Target, a STAS domain-containing protein: MPLFRHHRRRSGPVPSSGREVVRLRGDLDARTVGRTGRHLLRMIEKGPDVLEVDLTELRHLSPVGCAAFFTAVRAARVRGTRLIITHPSDQARTAMRQIGLTYALTRWETGTR

Starting nanobody (VHH): QVQLQESGGGLVQPGSSLRLSCAASGFAFHKYLMHWVRQAPGKGPEWVSIIFDDSSGTNYATSVKGRFSISRDNPSKTLYLQMNSLRPEDSAVYYCARDVSYDDSDDSGDLGFAYRGQGTQVTVSS

Computed backbone of the complex, before any changes:
């Protein structure tokens, strides 16, 4: 396991970042969902108040690729992070609606407030 | 090693029900979100459903919502998919798949559905 200052988890000062932004690019699908999910989890582990996932440069979002966001929703709920998805294309918005991701972001209490 | 084994598929008529099972071993099943994914011949993978590690949340693709129900039993390391009102377009090989772990000590958290079983065939035809 990577060394994380051995005995410290969350009891010490959290690095101050009220808002973190992750910009996704290219395609989010079965081939890329794993890396994306792990990237989002690492950003949430920093303990931000808000994690913005910016889709401006994302060309394609498949229903399978949306699993990365469900993983982030679960982690954000645990950490008290508000997860926000911004600038989805029409294609991405359709995929997120198709699998209920918009509902999950609002219904599962993703650490908003 | 990580193993997932799907079962419960078969050939059924439209309107029938089937219950799929996924037996997990080789990892701390209770720490992982789990998915069902399906793949019909000549098509790419289609995500079907997800369940949280503690069953506190589930979600479904629009095409199956209201007909399919995902569940898990952490003590027995088993994932389930109850499929009701089956339609010909549900015909596919069904896979269970492991999501990433959000435990801070887990370095095996690659999501990519690399950890999936061999699948179980569901065929819905008259």
């Amino acid at each position: 396991m990577p060394l994380f200052r051995h005995h410290r988890r969350r009891s010490g000062p959290v690095p101050s970042s009220g808002r973190e932004v992750v910009r996704l690019r290219g395609d989010l699908d079965a081939r890329t969902v794993g890396r994306t999910g792990r990237h989002l989890l690492r950003m949430i582990e920093k303990g931000p108040d808000v994690l913005e996932v910016d889709l401006t440069e994302l060309r394609h979002l498949s229903p399978v690729g949306c699993a990365a966001f469900f993983t982030a929703v679960r982690a954000a709920r645990v950490r008290g992070t508000r997860l926000i998805i911004t600038h989805p294309s029409d294609q991405a918005r359709t995929a997120m609606r198709q699998i209920g991701l918009t509902y999950a972001l609002t219904r599962w209490e993703t650490g908003t407030r | 090693q990580v193993q997932l084994q799907e079962s419960g598929g078969g050939l059924v008529q439209p309107g029938s029900s089937l219950r799929l099972s996924c037996a997990a071993s080789g990892f701390a099943f209770h720490k992982y979100l789990m998915h069902w994914v399906r793949q019909a011949p000549g098509k790419g993978p289609e995500w079907v459903s997800i369940i949280f590690d503690d069953s506190s949340g589930t979600n479904y693709a629009t095409s199956v919502k209201g007909r399919f129900s995902i569940s898990r039993d952490n003590p027995s390391k088993t994932l389930y998919l109850q499929m009701n009102s089956l339609r010909p377009e549900d015909s596919a090989v069904y896979y269970c798949a492991r999501d990433v772990s959000y435990d801070d000590s887990d370095d095996s958290g690659d999501l990519g559905f690399a950890y999936r079983g061999q699948g179980t065939q569901v065929t819905v035809s008259s």

The site is mostly helical. Target V64, A67, F70 and I99 offer a hydrophobic surface, with T71, R74 and R77 adding polar groups. The binder covers this region with its framework and CDRs, while CDR3 also reaches the helix bearing target V33, G34 and L41.

All structures and binding effects here are predicted by computation, not measured in a laboratory. Numbering is sequential along each chain and follows no antibody scheme. Each variant is compared with the template, the best design up to that point.

## Variant 1: L111D

L111D is computed to be favorable and becomes the template. The CDR3 leucine lies against target V33, G34 and A67, whereas aspartate only grazes the target stretch from A30 to G34. Binder V100 gains contact with target G34, but other packing is lost. The contacts do not readily explain the gain; the position may suit a polar group.

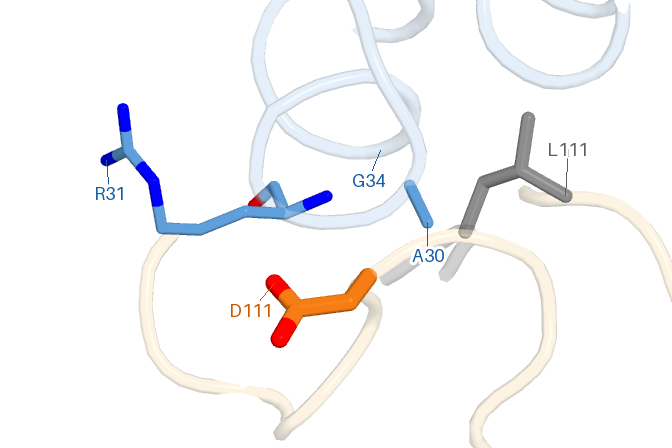
L111D near target A30, R31 and G34, with the old binder overlaid on the new pose, the old side chain gray, the new one orange and target residues blue. In every panel, a dashed line is a polar contact in that particular model; a bond that most other predictions lack is treated as absent in the text.

## Variant 2: D99E

With D99E, the nanobody is expected to be a much weaker binder. D99 in CDR3 hydrogen bonds to target T71, and the glutamate variant has no reliably predicted pose. The charge is the same, so the extra methylene probably spoils a close fit.

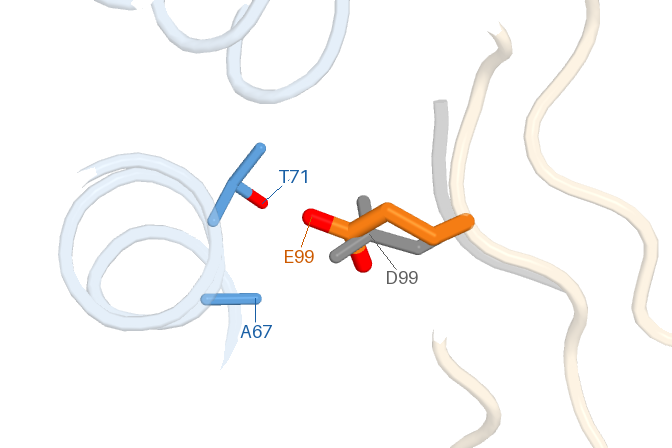
D99E overlaid on the template's pose, beside target A67 and T71.

## Variant 3: S56W

S56W is computed to be strongly unfavorable. The CDR2 serine sits at the fringe of target R74 and R77. Tryptophan reaches target V78, but binder N59 loses its hydrogen bond to the backbone of target G100, suggesting that the bulky ring disturbs how CDR2 sits.

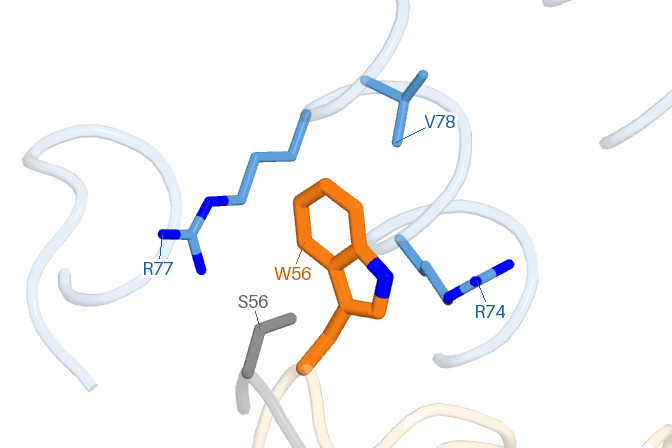
S56W with target R74, R77 and V78.

## Variant 4: Y102F

The Y102F variant is expected to be a weaker binder. This CDR3 ring keeps its contacts with target L41 and A75 and adds R74, while binder G109 and D110 gain polar contacts with target R38 and R35, respectively. None of this explains the cost of removing the hydroxyl.

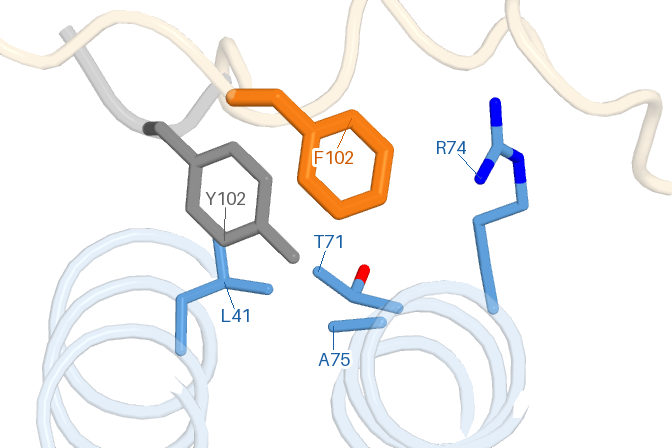
Y102F among target L41, T71, R74 and A75.

## Variant 5: G57F+V100I+Y102F

G57F+V100I+Y102F is computed to be roughly neutral, so the template stays. In CDR2, F57 meets target F70, Y103, A104 and R107, where glycine has no consistent partner. In CDR3, I100 keeps target R38 and trades G34 for G37 and T71, while F102 moves from target L41 and A75 to R74. The added hydrophobic contact brings no net benefit, though individual effects could cancel.

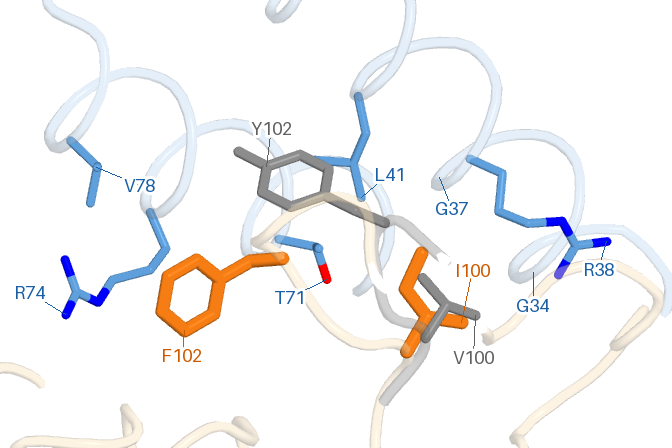
V100I and Y102F near target G34, G37, R38, L41, T71 and R74.

## Variant 6: V100P

V100P is expected to give a stronger binder and is carried forward. Valine rests against target G34 and R38; proline keeps the former contact and accepts a hydrogen bond from the latter through its backbone. Binder S101 now packs against target G37 and T71, and binder T62 against target Q98. Proline's constrained backbone may hold CDR3 in a shape that fits the helix.

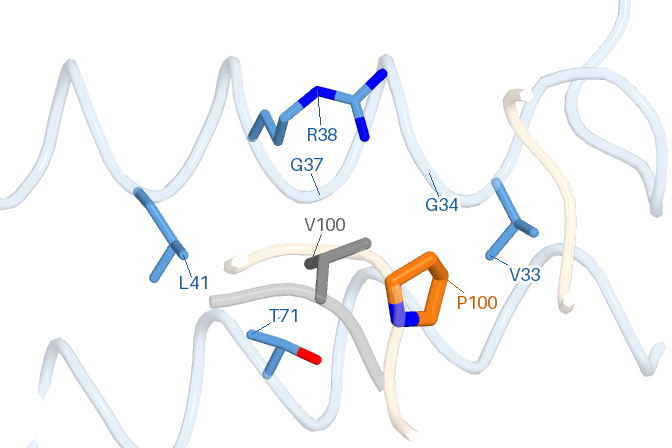
V100P beside target G34, G37, R38 and T71.

## Variant 7: D111S

Predicted binding is essentially unchanged by D111S, and the template keeps aspartate. Serine replaces glancing contacts with target A30 and R31 by hydrogen bonds to the backbone of target R31 and G34. These may only repay the cost of giving up bonds to water.

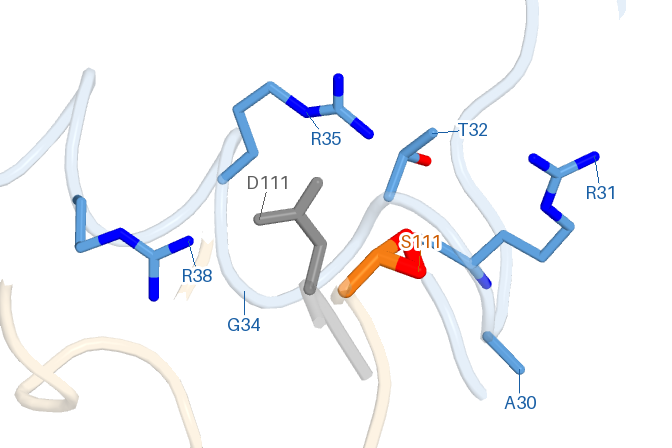
D111S with target A30, R31 and G34.

## Variant 8: T58V+Y102F+G112F

Together, T58V+Y102F+G112F is computed to be favorable, and all three substitutions enter the template. G112 in CDR3 only skims the target, whereas F112 packs against target A30, V33, V64 and A67 and forms a backbone hydrogen bond with A30. Binder F113 gives up target V64. V58 loses threonine's faint contacts with target R107 and W108, and F102 loses tyrosine's packing with target L41 and T71.

Elsewhere, binder K31 meets target P2, and binder S56 and D110 gain backbone hydrogen bonds to target R77 and G34, respectively. Covering the hydrophobic patch with F112 is a plausible source of the gain, but no variant isolates it.

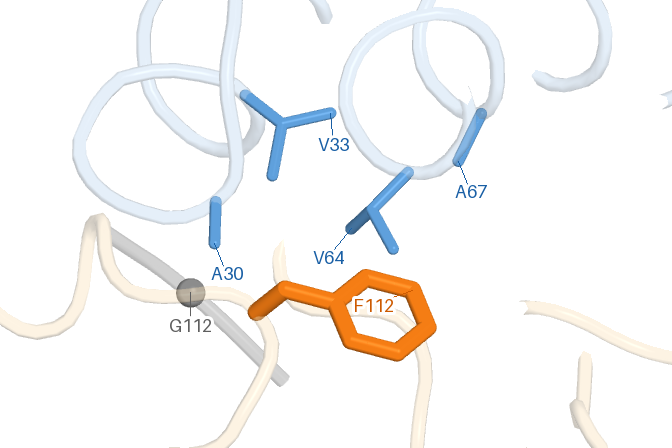
G112F among target A30, V33, V64 and A67.

## Variant 9: K31D+S101F+D111L

A much weaker binder is expected from K31D+S101F+D111L. In CDR1, D31 exchanges lysine's contact with target M1 for a salt bridge to R5. F101 loses serine's packing against target G37 and T71, and L111, like aspartate, makes little contact. The pose shifts, and binder N59 and T62 lose hydrogen bonds to the backbone of target I99 and Q98, respectively. Crowding at binder position 101 is one possible cause.

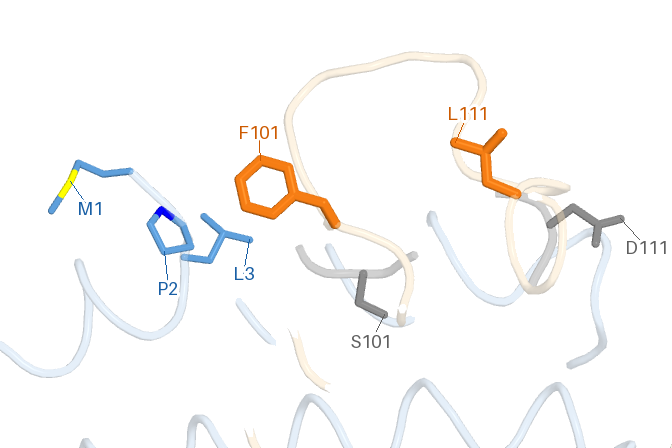
S101F and D111L, with the old binder overlaid on the new pose and target M1, P2 and L3 drawn.

## Variant 10: D53Y

D53Y is computed to be highly unfavorable. D53 in CDR2 forms a salt bridge with target R74, which neutral tyrosine cannot replace, and the variant cannot be placed on the target with confidence. Lost charge and added bulk may both contribute.

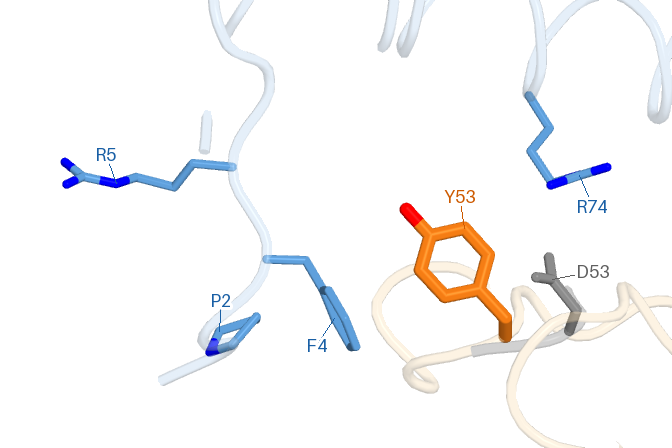
D53Y with target P2, F4, R5 and R74.

## Variant 11: D53I

The D53I variant is also expected to be a far weaker binder. Isoleucine gives up the salt bridge to target R74 and finds no lasting partner. Binder S56 switches its hydrogen bonding from target R77 to R74, and binder N59 loses its bond to target I99. Both replacements of D53 point to a need for its carboxylate.

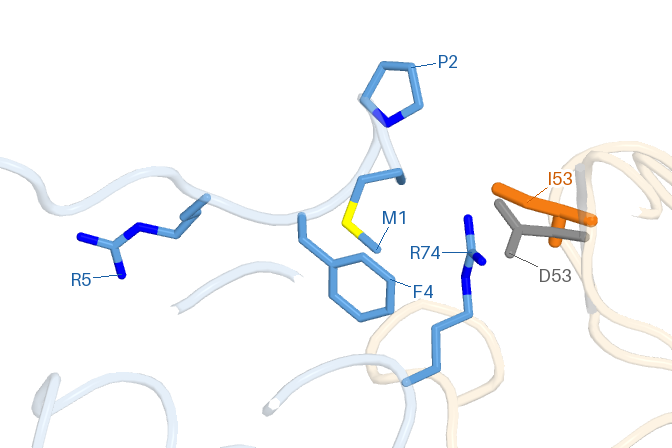
D53I with target M1, P2, F4, R5 and R74.

## Variant 12: P100I

P100I is computed to be very unfavorable. Isoleucine touches target G37, R38, L41 and T71, but proline's backbone hydrogen bond to R38 disappears. The pose shifts, binder S101 leaves target G37, and binder N59 loses its bond to target G100. Loop shape appears to matter more here than hydrophobic bulk.

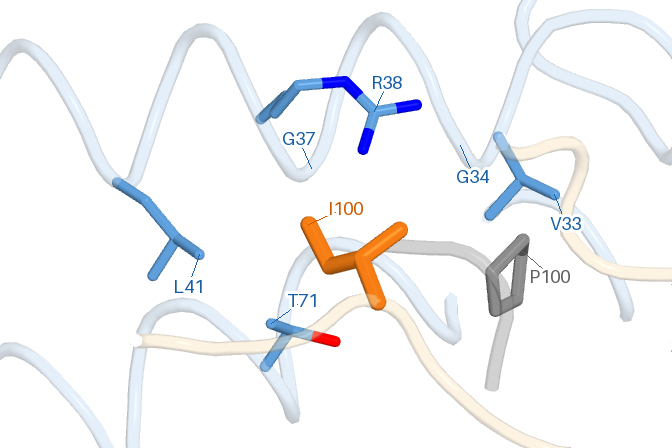
P100I beside target G34, G37, R38, L41 and T71.

## Variant 13: F102G

F102G is expected to give a comparable binder and is not retained. F102 has no consistent target contact in this template, and glycine just brushes target L41. Binder K31 loses contact with target P2, but the ring seems largely dispensable in this setting.

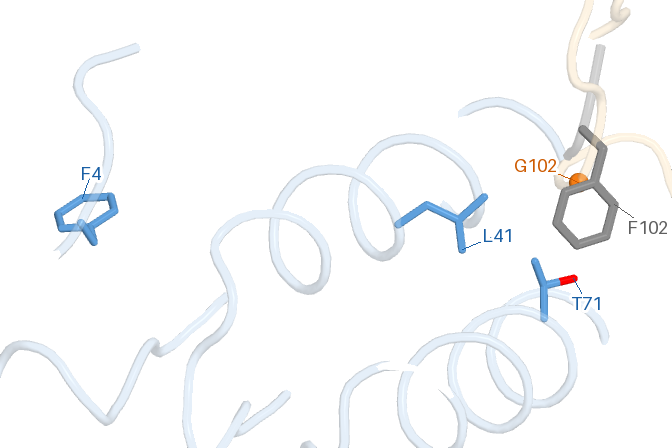
F102G with target F4, L41 and T71.

## Variant 14: F113Y

The computed effect of F113Y is about neutral, leaving the template as it is. Either ring at this CDR3 position lies against target A30. The hydroxyl seems to be tolerated, although binder N59 loses its hydrogen bond to target G100.

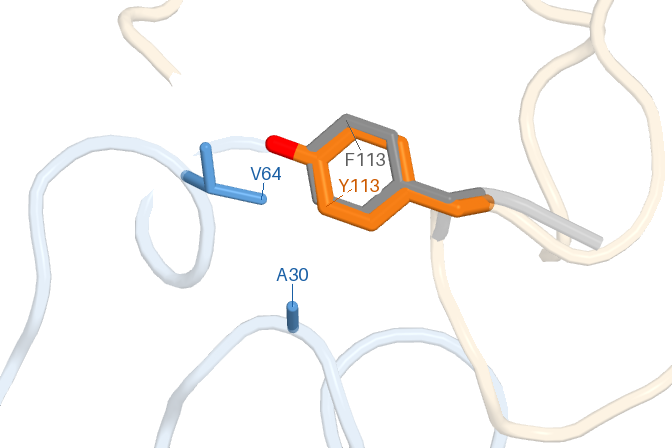
F113Y near target A30 and V64.

## Variant 15: D111G

D111G is computed to be unfavorable. Both residues only skirt target A30 and R31, with glycine also grazing V33, so direct contacts explain little. Since serine is tolerated here in an earlier template, the cost may come from glycine's flexibility more than from the lost charge.

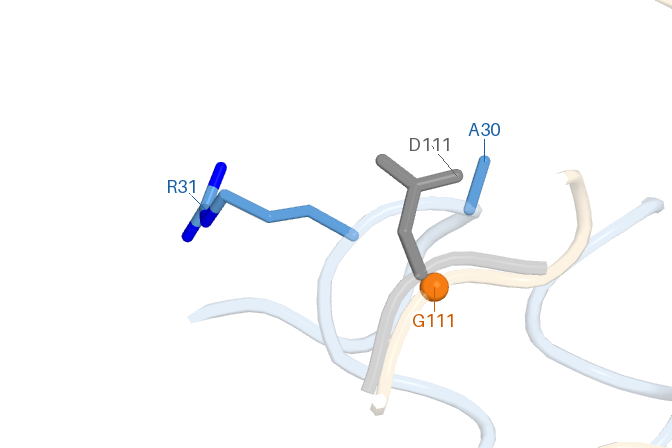
D111G beside target A30 and R31.

## Variant 16: K31D

On its own, K31D is computed to be about neutral and is not carried forward. Aspartate keeps contact with target P2 but drops M1, and binder S56 loses its backbone bond to target R77. The large penalty in variant 9 therefore probably comes from S101F, D111L or the combination of substitutions.

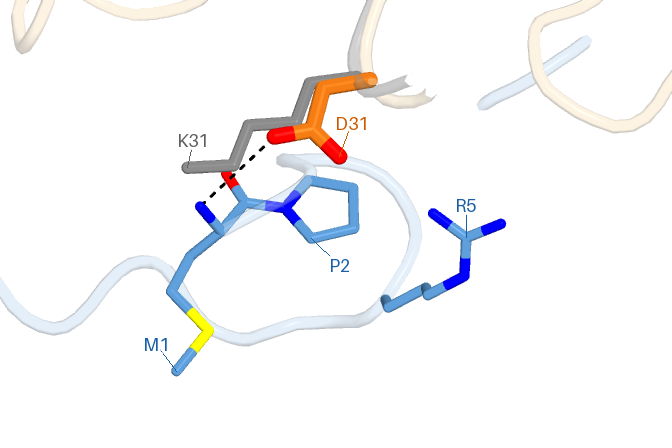
K31D with target M1, P2 and R5.

## The final design

The best design is variant 8, which carries T58V+V100P+Y102F+L111D+G112F relative to the start. It is expected to be a much stronger binder than the starting nanobody, and its interface is predicted with confidence.

Final sequence: QVQLQESGGGLVQPGSSLRLSCAASGFAFHKYLMHWVRQAPGKGPEWVSIIFDDSSGVNYATSVKGRFSISRDNPSKTLYLQMNSLRPEDSAVYYCARDPSFDDSDDSGDDFFAYRGQGTQVTVSS

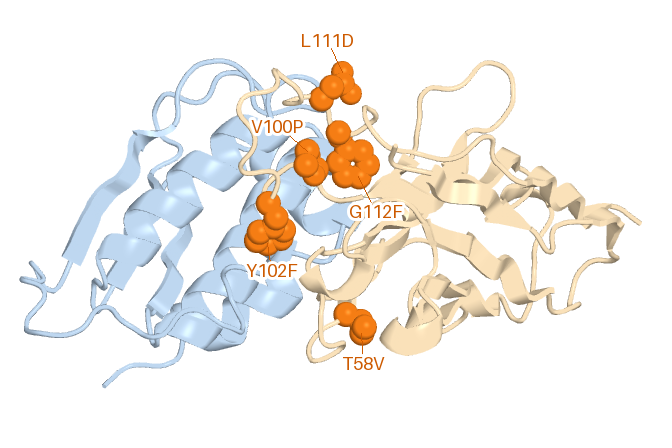
The final complex, with the target pale blue, the binder pale orange and side chains that differ from the start as orange spheres.

## What the target wants from a binder

The predictions favor short acidic side chains facing the target's arginines: binder D53 and D54 pair with target R74, and binder D110 with target R35 and R38, though only D53 is probed by substitution. They also favor aspartate at binder position 99 for target T71, proline at 100 against target G34 and R38, and a small polar residue at 111.

Hydrophobic side chains belong over the target's nonpolar surface. Binder W47 and I50 cover target F70, and binder F112, favored as part of a combination, covers target V33, V64 and A67. Binder N59 and T62 add hydrogen bonds to the target backbone from Q98 to G100.

The predictions argue against removing the charge of binder D53, lengthening D99, replacing P100 with isoleucine, or placing tryptophan at 56 or leucine or glycine at 111. Position 102 depends on context: Y102F alone is computed to be unfavorable, yet the final design tolerates losing the ring. Extra contacts alone are a poor guide to predicted binding, especially when they come at the cost of existing hydrogen bonds.